# Editing a minibinder against a bacterial esterase

The target was a bacterial esterase, or possibly one domain of it.

Target sequence: MPKDMNNPVDHINTSQADSLPGVLEFRWTEAGKGLVRGGFEVAPKHFSPHGLLHGAAIVALADSACGFGCLASLPEGARGFATSELKTNFIGTARDGRVSCEARLVHAGRTTQVWDAEIRSEASGRTIALFRCTQMLLYPAASTGGRQTSTEQS

Starting binder: SETEKKEYDDYYLWQFLADMAKNAEEAKKLLKAVKAELEKLRAEPNPNPELIKKTENLIKFLKEKLEELEEEEAQQ

In silico complex, binder last:
Amino acid sequence: MPKDMNNPVDHINTSQADSLPGVLEFRWTEAGKGLVRGGFEVAPKHFSPHGLLHGAAIVALADSACGFGCLASLPEGARGFATSELKTNFIGTARDGRVSCEARLVHAGRTTQVWDAEIRSEASGRTIALFRCTQMLLYPAASTGGRQTSTEQS
Amino acid sequence: SETEKKEYDDYYLWQFLADMAKNAEEAKKLLKAVKAELEKLRAEPNPNPELIKKTENLIKFLKEKLEELEEEEAQQ
Repeated sequence: MPKDMNNPVDHINTSQADSLPGVLEFRWTEAGKGLVRGGFEVAPKHFSPHGLLHGAAIVALADSACGFGCLASLPEGARGFATSELKTNFIGTARDGRVSCEARLVHAGRTTQVWDAEIRSEASGRTIALFRCTQMLLYPAASTGGRQTSTEQS
Repeated sequence: SETEKKEYDDYYLWQFLADMAKNAEEAKKLLKAVKAELEKLRAEPNPNPELIKKTENLIKFLKEKLEELEEEEAQQ
């Protein structure tokens, strides 16, 4: 029964339960044009076997944030995206407490978006990772009769 | 305005959720939520006709998707 589920961010938090962000217990607090915020509480599932926060958990958080942001920030006609490149600089860690992510749109072109994300440990107040990705925007085919079939066109 | 900006941001997130719905149960929940959003938009002191139309179209999309999903699940 829906009660106060008219907020799409709350729906994202509920509907992701069986996908990677849900399995990793990410929760989103803001998602809109040019900005996404979210995070997770550090738990044993986020650790590497050596007892350090797994870099892949940080990448998953940042990539998910930028993906939601991209979808909320699509220019007219675009219907999705594919991430073509991402990079993370790991400059700190967290052993407990909340890890937060703030993702911001840096470049909004017709065919590409570039997003930055900063990942912080709330317990220490320190930035623990810097992330950037590029998304290629996907547009539906304009033709209904095969008029535009060239693959050498970019 | 900030209210109108948030309403547009929310619309695009609802559209994303509708596109990603995997089964009839999810589509039903989303349909109820988007119908509630439409009623809120209509009740605004200064309703936005463009956003109302987009939301009506999203509801139509969800109804069609729900029918398709229900047919698939009934044949499983």

Every structure here, and every rise, fall or lack of change in affinity, was estimated by computation rather than measured.

## The first two helices and the target's N-terminal region

The first mutant carried Glu37Asp in the binder's second helix, where the glutamate only grazed the target's Asn6. Predicted affinity was essentially unchanged, and the starting design stayed the best so far. Aspartate, shorter but equally charged, grazed Asn6 too. Elsewhere, binder Lys5 gained a hydrogen bond to the backbone of target Lys33 and binder Tyr12 met target Ala72, with no net benefit.

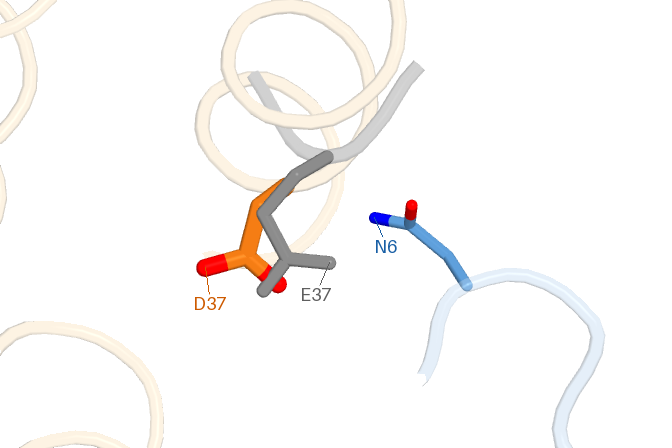
Glu37Asp beside target Asn6, with the old side chain in gray, the new one in orange and target residues in blue. In every panel, a dashed line is a polar contact in that particular model; some don't hold up in repeat predictions, and the text doesn't count them.

The next mutant combined Asp9Asn and Leu13Gln in the first helix. Asp9 had rested against target Gly32, and Leu13 against target Pro8, Ala31 and Ala72. Predicted affinity decreased, and the pair was dropped. The mutant could not be placed reliably on the target. A polar amide probably suits Leu13's nonpolar surroundings poorly, but the loss of Asp9's charge may also have mattered.

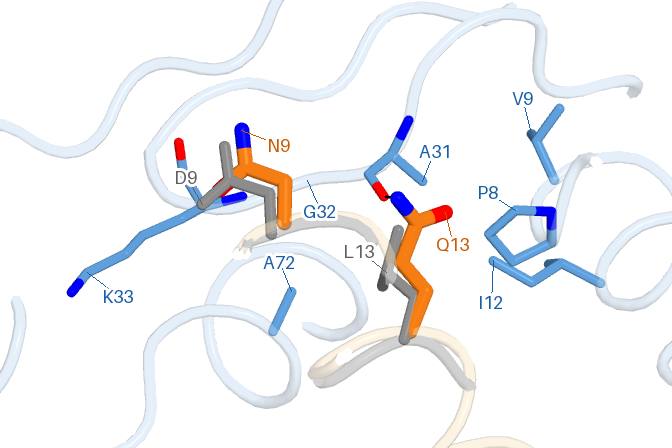
Asp9Asn and Leu13Gln with target Pro8, Val9, Ile12, Ala31, Gly32, Lys33 and Ala72.

Trp14Phe changed a first-helix residue that lay across target Asn6, Asn7, Pro8 and His11. A large decrease in predicted affinity followed, so tryptophan stayed. Again there was no dependable model of the complex. The smaller ring may have covered too little of this surface to hold the starting design in place.

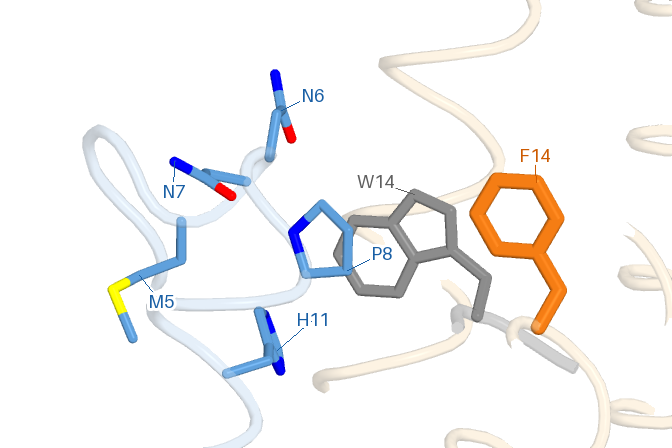
Trp14Phe, laid onto the earlier design's pose, with target Met5, Asn6, Asn7, Pro8 and His11.

Gln15Arg altered the neighboring position, where glutamine had no lasting contact with the target. Predicted affinity increased greatly, and this mutant became the best design so far. The arginine brushed target Leu74 and Ala78 in a loop. Its long side chain, tipped with hydrogen-bond donors, plausibly reached a surface that glutamine could not, although such light contacts do not fully explain so large a gain.

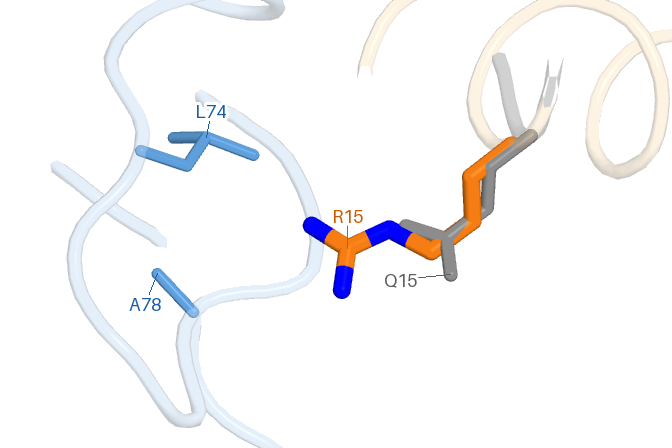
Gln15Arg near target Leu74 and Ala78.

With Arg15 in place, Trp14Phe was tried again, replacing the ring that covered target Asn6, Asn7, Pro8 and His11. Predicted affinity fell sharply, and the edit was rejected. Phenylalanine kept Asn6 and Pro8 but lost Asn7 and His11, while binder Leu30 came against His11. This design, too, seemed to depend on the broader ring, though the lost contacts need not have been the whole cause.

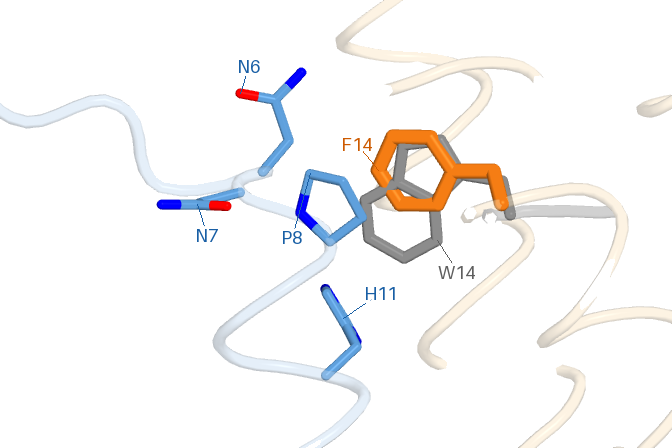
Trp14Phe with target Asn6, Asn7, Pro8 and His11.

In the second helix, Ala33Val replaced an alanine that sat against target His11 and hydrogen-bonded to target Asn6 through its backbone. The result was a decrease in predicted affinity, and alanine was retained. Valine made only glancing contact with either residue. Its branched side chain was probably too bulky for this close approach, and it also suits a helix less well than alanine.

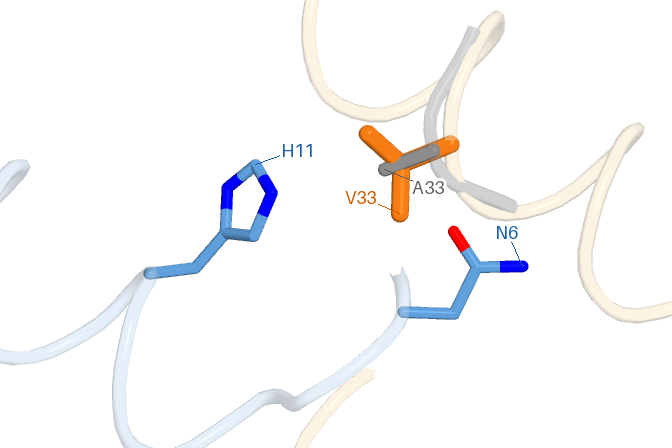
Ala33Val beside target Asn6 and His11.

## The Gly32–Lys33 patch and the edges of the interface

Asp9Asn was next tested alone. In the best design so far, Asp9 lay against target Gly32 and Lys33 and accepted a hydrogen bond from the Lys33 backbone. Predicted affinity decreased, so the edit was not kept. Asparagine still touched Lys33, but the hydrogen bond and the Gly32 contact were gone. Because the two side chains are similar in size, the likely cost was a poorer fit or the removal of negative charge near the target's lysine.

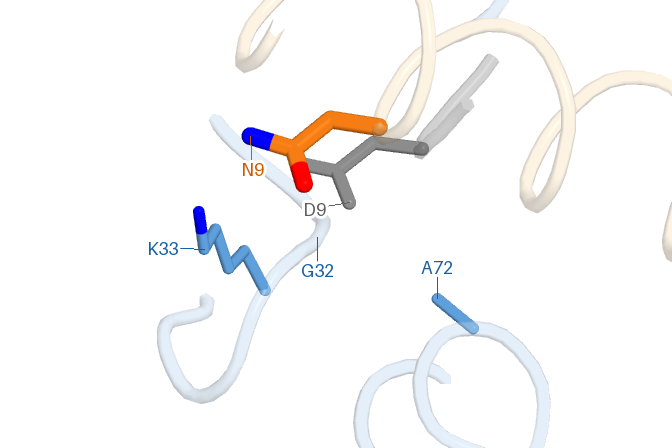
Asp9Asn with target Gly32, Lys33 and Ala72.

Lys22Glu reversed the charge of a binder loop residue that had no persistent target contact. Predicted affinity went down, and Lys22 stayed. The glutamate made no persistent contact either, so the contacts did not explain the result. Longer-range repulsion from the target's Asp18 was one possibility.

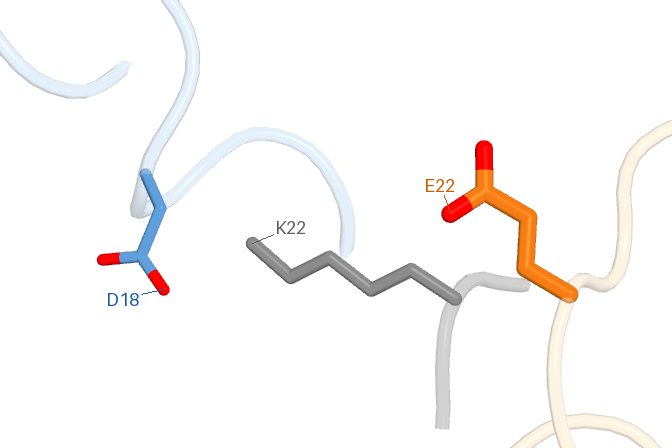
Lys22Glu and target Asp18.

Lys40Tyr, in the second helix, replaced a lysine that formed a salt bridge with target Asp4. Predicted affinity held about level, and the best design so far remained the same. Tyrosine leaned on target Lys3, which also gained salt bridges to binder Asp10 and Glu37. The new interactions may have offset the lost one, or these exposed charge pairs may have been worth little in water.

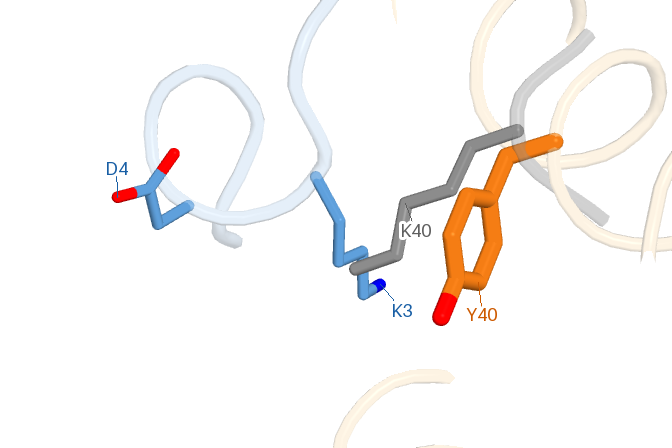
Lys40Tyr with target Lys3 and Asp4.

Asp10Arg changed a first-helix residue that rested on target Pro8. It brought a large decrease in predicted affinity and was discarded. Arginine kept the Pro8 contact and even added a hydrogen bond to the backbone of target Asn6, so the contacts alone did not account for the loss. A long, positive side chain may have been unwelcome near the target's N-terminal region, which includes Lys3.

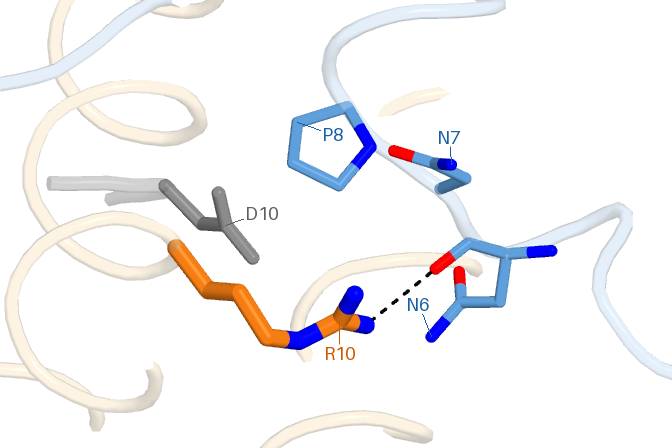
Asp10Arg with target Asn6, Asn7 and Pro8.

Another mutant paired Lys5Pro with Asp9Glu. Binder Lys5 had only skimmed target Lys33, whereas Asp9 touched Gly32 and Lys33 and hydrogen-bonded to the latter's backbone. Predicted affinity dropped steeply, and neither edit was carried forward. Proline had no regular target contact, and glutamate retained only Gly32. Proline lacks the backbone NH used in helical hydrogen bonding and may have distorted the first helix, while glutamate may have been too long for its site. The two effects could not be separated.

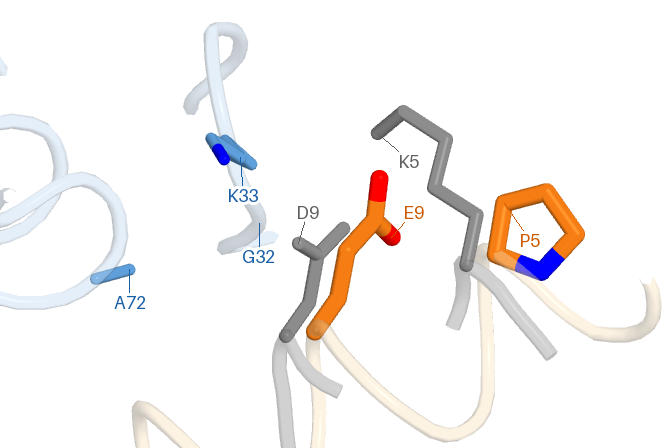
Lys5Pro and Asp9Glu with target Gly32, Lys33 and Ala72.

## The first helix against Ala72 and its neighbors

Tyr12Leu exchanged an aromatic residue, which lay against target Ala72, for an aliphatic one. There was a large increase in predicted affinity, making this the best design so far. Leucine contacted target Ala72, Ser73 and Leu74. Binder Glu2 also formed a salt bridge with target Lys33, binder Tyr8 hydrogen-bonded to target Glu76, and binder Leu13 traded target Ala31 for Ile12. The compact nonpolar side chain probably fitted the end of the target's helix better than tyrosine, letting the binder settle in a way that helped neighboring positions.

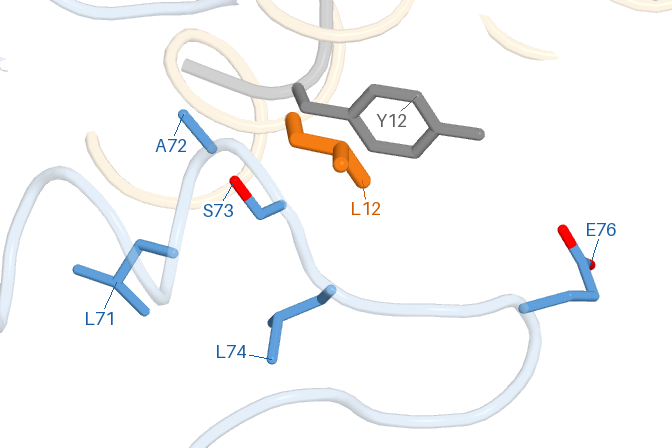
Tyr12Leu with target Leu71, Ala72, Ser73, Leu74 and Glu76.

Lys5Glu and Asp9Ala were then made together. Lys5 now had no steady partner on the target, while Asp9 touched target Gly32 and Ala72 and hydrogen-bonded to the Lys33 backbone. Predicted affinity increased, and the mutant took over as the best design so far, keeping both edits alongside Leu12 and Arg15.

Glu5 formed a salt bridge with target Lys33, replacing the one from binder Glu2. Ala9 fitted against Gly32 and Lys33, and binder Leu13 regained target Ala31. Evidently Asp9's hydrogen bond was dispensable in this combination. A plausible reading is that position 5 supplied the negative charge while a small, helix-favoring residue at position 9 allowed close packing, but neither edit was tested alone.

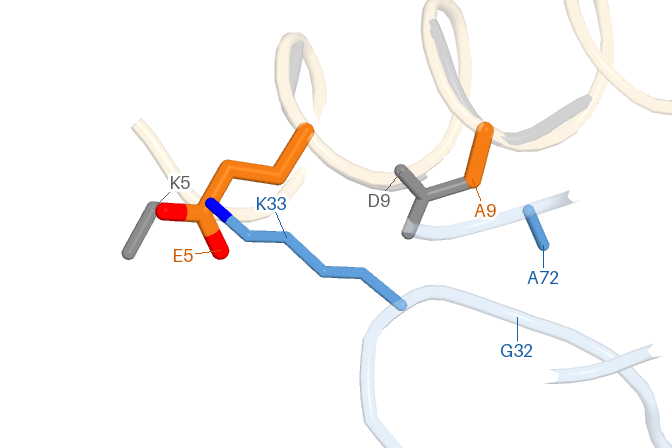
Lys5Glu and Asp9Ala with target Gly32, Lys33 and Ala72.

The following mutant carried Ala9Leu and Leu13Tyr. Ala9 had sat against target Gly32 and Lys33, and Leu13 among target Pro8, Ile12, Ala31 and Ala72. Predicted affinity decreased greatly, and both edits were abandoned. No reliable bound arrangement emerged. Both replacements were larger and lay a helical turn apart on the contact face, so either or both could have crowded the helix away from the target.

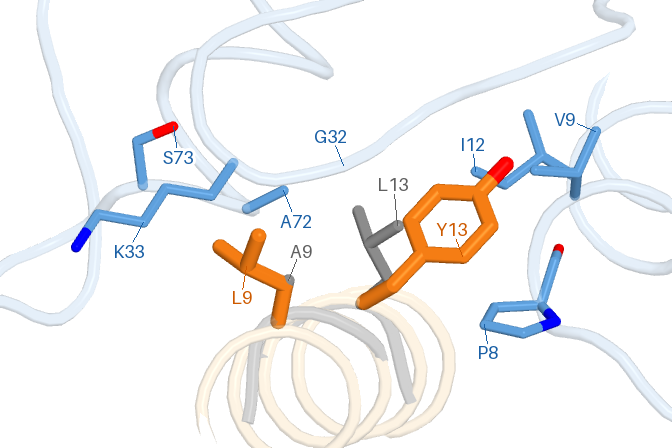
Ala9Leu and Leu13Tyr, laid onto the earlier design's pose, with target Pro8, Val9, Ile12, Gly32, Lys33, Ala72 and Ser73.

## The binder's third helix

Glu50Lys reversed a charge in the third helix, at a position with no sustained target contact. Predicted affinity barely moved, and the edit was not adopted. Lysine found no partner either, as might be expected for a side chain left mainly in solvent.

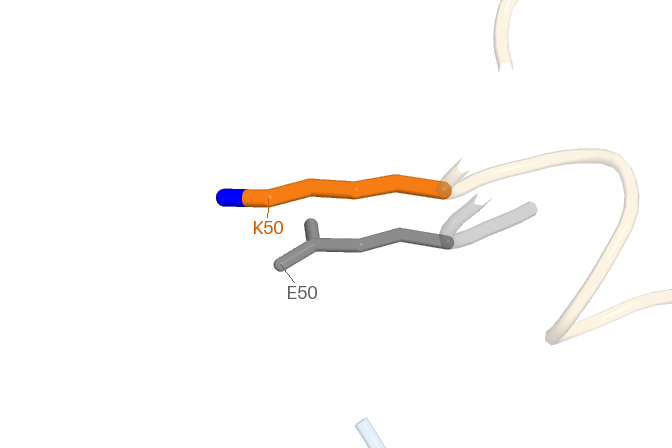
Glu50Lys, with no target residue close enough to be drawn.

Asn57Asp added a negative charge farther along that helix, where asparagine likewise had no regular contact with the target. It was neutral for predicted affinity, leaving the best design so far in place. Aspartate also stayed clear of the target. Binder Glu50 came near the similarly charged target Glu76, apparently at little cost.

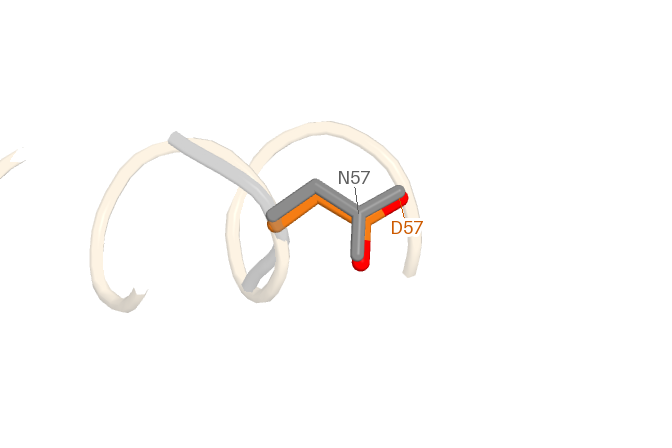
Asn57Asp, with no target residue near enough to appear.

## The surface from Asn6 to His11

Trp14Phe was next combined with Glu37Asn. In the best design so far, Trp14 covered target Asn7, Pro8 and His11, and Glu37 lightly touched Asn6. Predicted affinity stayed about the same, so the pair was not kept. Phenylalanine contacted Asn6, Asn7, Pro8 and His11, while Asn37 lay against Asn6 and hydrogen-bonded to its backbone. Binder Glu5 packed against target Lys33, but binder Phe16 lost target Phe68 and binder Ala33 lost its hydrogen bond to Asn6. This mutant alone could not show whether Asn37 had compensated for the smaller ring.

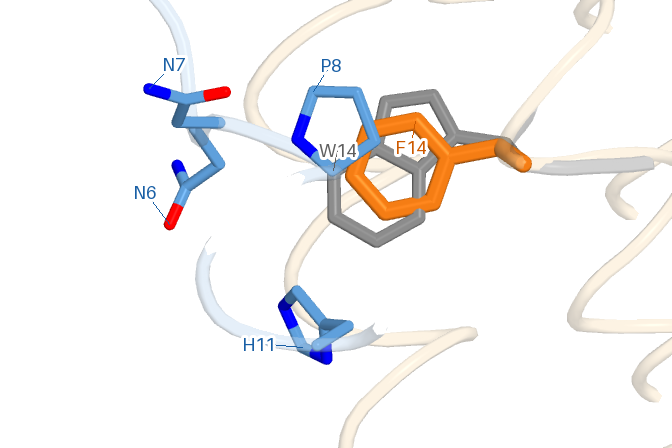
Trp14Phe in the mutant that also carried Glu37Asn, with target Asn6, Asn7, Pro8 and His11.

Trp14Phe was then made by itself in the same design, again replacing the ring over target Asn7, Pro8 and His11. Predicted affinity showed no appreciable change, and Trp14 remained. Phenylalanine touched only Asn6 and Pro8, while binder Glu5 packed against target Lys33 and binder Glu50 approached target Glu76.

Asn37 was therefore not needed for phenylalanine to be tolerated. Moreover, these same phenylalanine contacts had earlier accompanied a large predicted loss, so they could not explain the difference. The intervening edits at positions 5, 9 and 12 may have secured the helix well enough that it relied less on tryptophan.

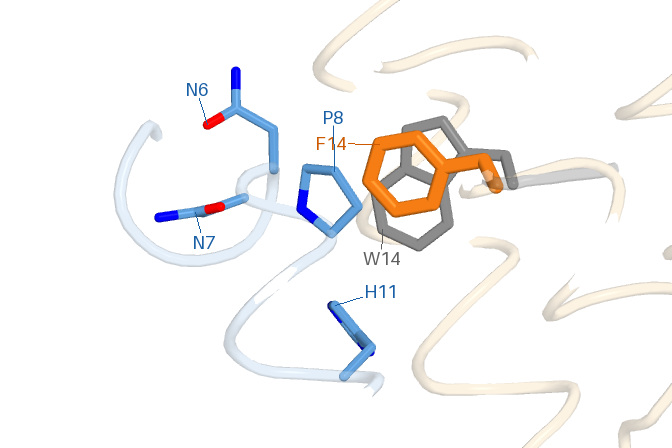
Trp14Phe with target Asn6, Asn7, Pro8 and His11.

Ala33Gly removed the methyl group from the binder residue that touched target His11 and made a backbone hydrogen bond to Asn6. Predicted affinity was much as before, and alanine stayed. Glycine only brushed target Met5 and Asn6. Binder Glu5 again packed against target Lys33, and binder Leu13 lost target Ile12. Since glycine gave up alanine's interactions without a clear penalty, valine's earlier cost more likely came from bulk than from losing them, although the two were tested in different designs.

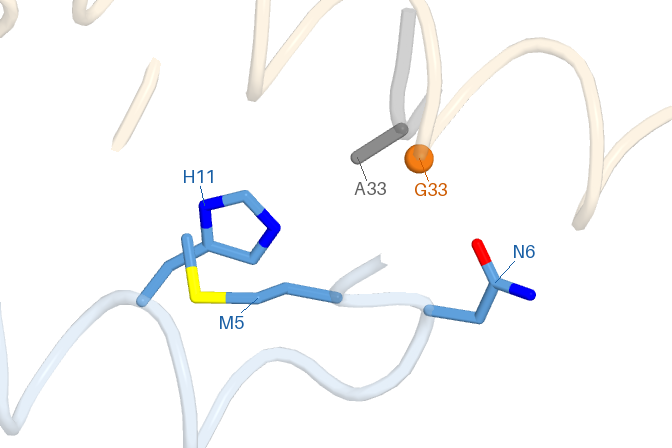
Ala33Gly with target Met5, Asn6 and His11.

## What the esterase wants from a binder

The best design overall carried Lys5Glu, Asp9Ala, Tyr12Leu and Gln15Arg. Its predicted affinity was far higher than that of the starting design, and its interface was modelled with confidence.

Final binder: SETEEKEYADYLLWRFLADMAKNAEEAKKLLKAVKAELEKLRAEPNPNPELIKKTENLIKFLKEKLEELEEEEAQQ

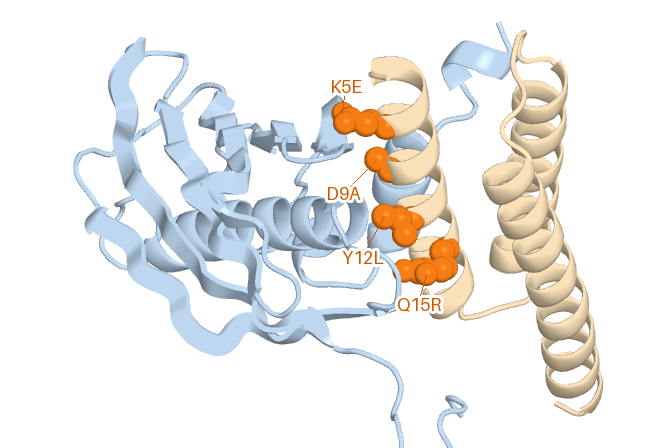
The whole final complex, with the target in pale blue, the binder in pale orange and the side chains that differ from the start as orange spheres.

The predictions favored a first helix with a closely fitting nonpolar face. Binder Leu12 met target Ala72 and Leu74, and Leu13 lay among Pro8, Ile12, Ala31 and Ala72. Binder Phe16 covered target Phe68 and Leu71, and Leu17 covered Pro8, His11 and Ile12, though neither binder position was edited. At position 14, over target Asn7, Pro8 and His11, tryptophan was the safer choice, because phenylalanine matched it only in the improved design. Binder Leu30 and Ala33 also met His11 from the second helix, where position 33 favored a small side chain.

Around this core, the predictions favored Glu5 paired with target Lys33, together with a small Ala9 against Gly32, and aspartate over arginine at position 10. They strongly favored arginine over glutamine at position 15. In the final model, Arg15 hydrogen-bonded to the backbone of target Ala78 and lay against target Arg79, whose like charge may have been eased by a salt bridge from binder Asp19. Binder Tyr8 and Lys54 engaged target Glu76 through a hydrogen bond and a salt bridge, respectively.

The predictions argued against arginine at binder position 10, glutamate at 22, valine at 33 and asparagine at 9. They also disfavored mutants with proline at 5 and glutamate at 9, larger residues at both 9 and 13, or amides at both 9 and 13, though each of these was judged as a pair. The edits tried at positions 37, 40, 50 and 57 made little difference to predicted affinity.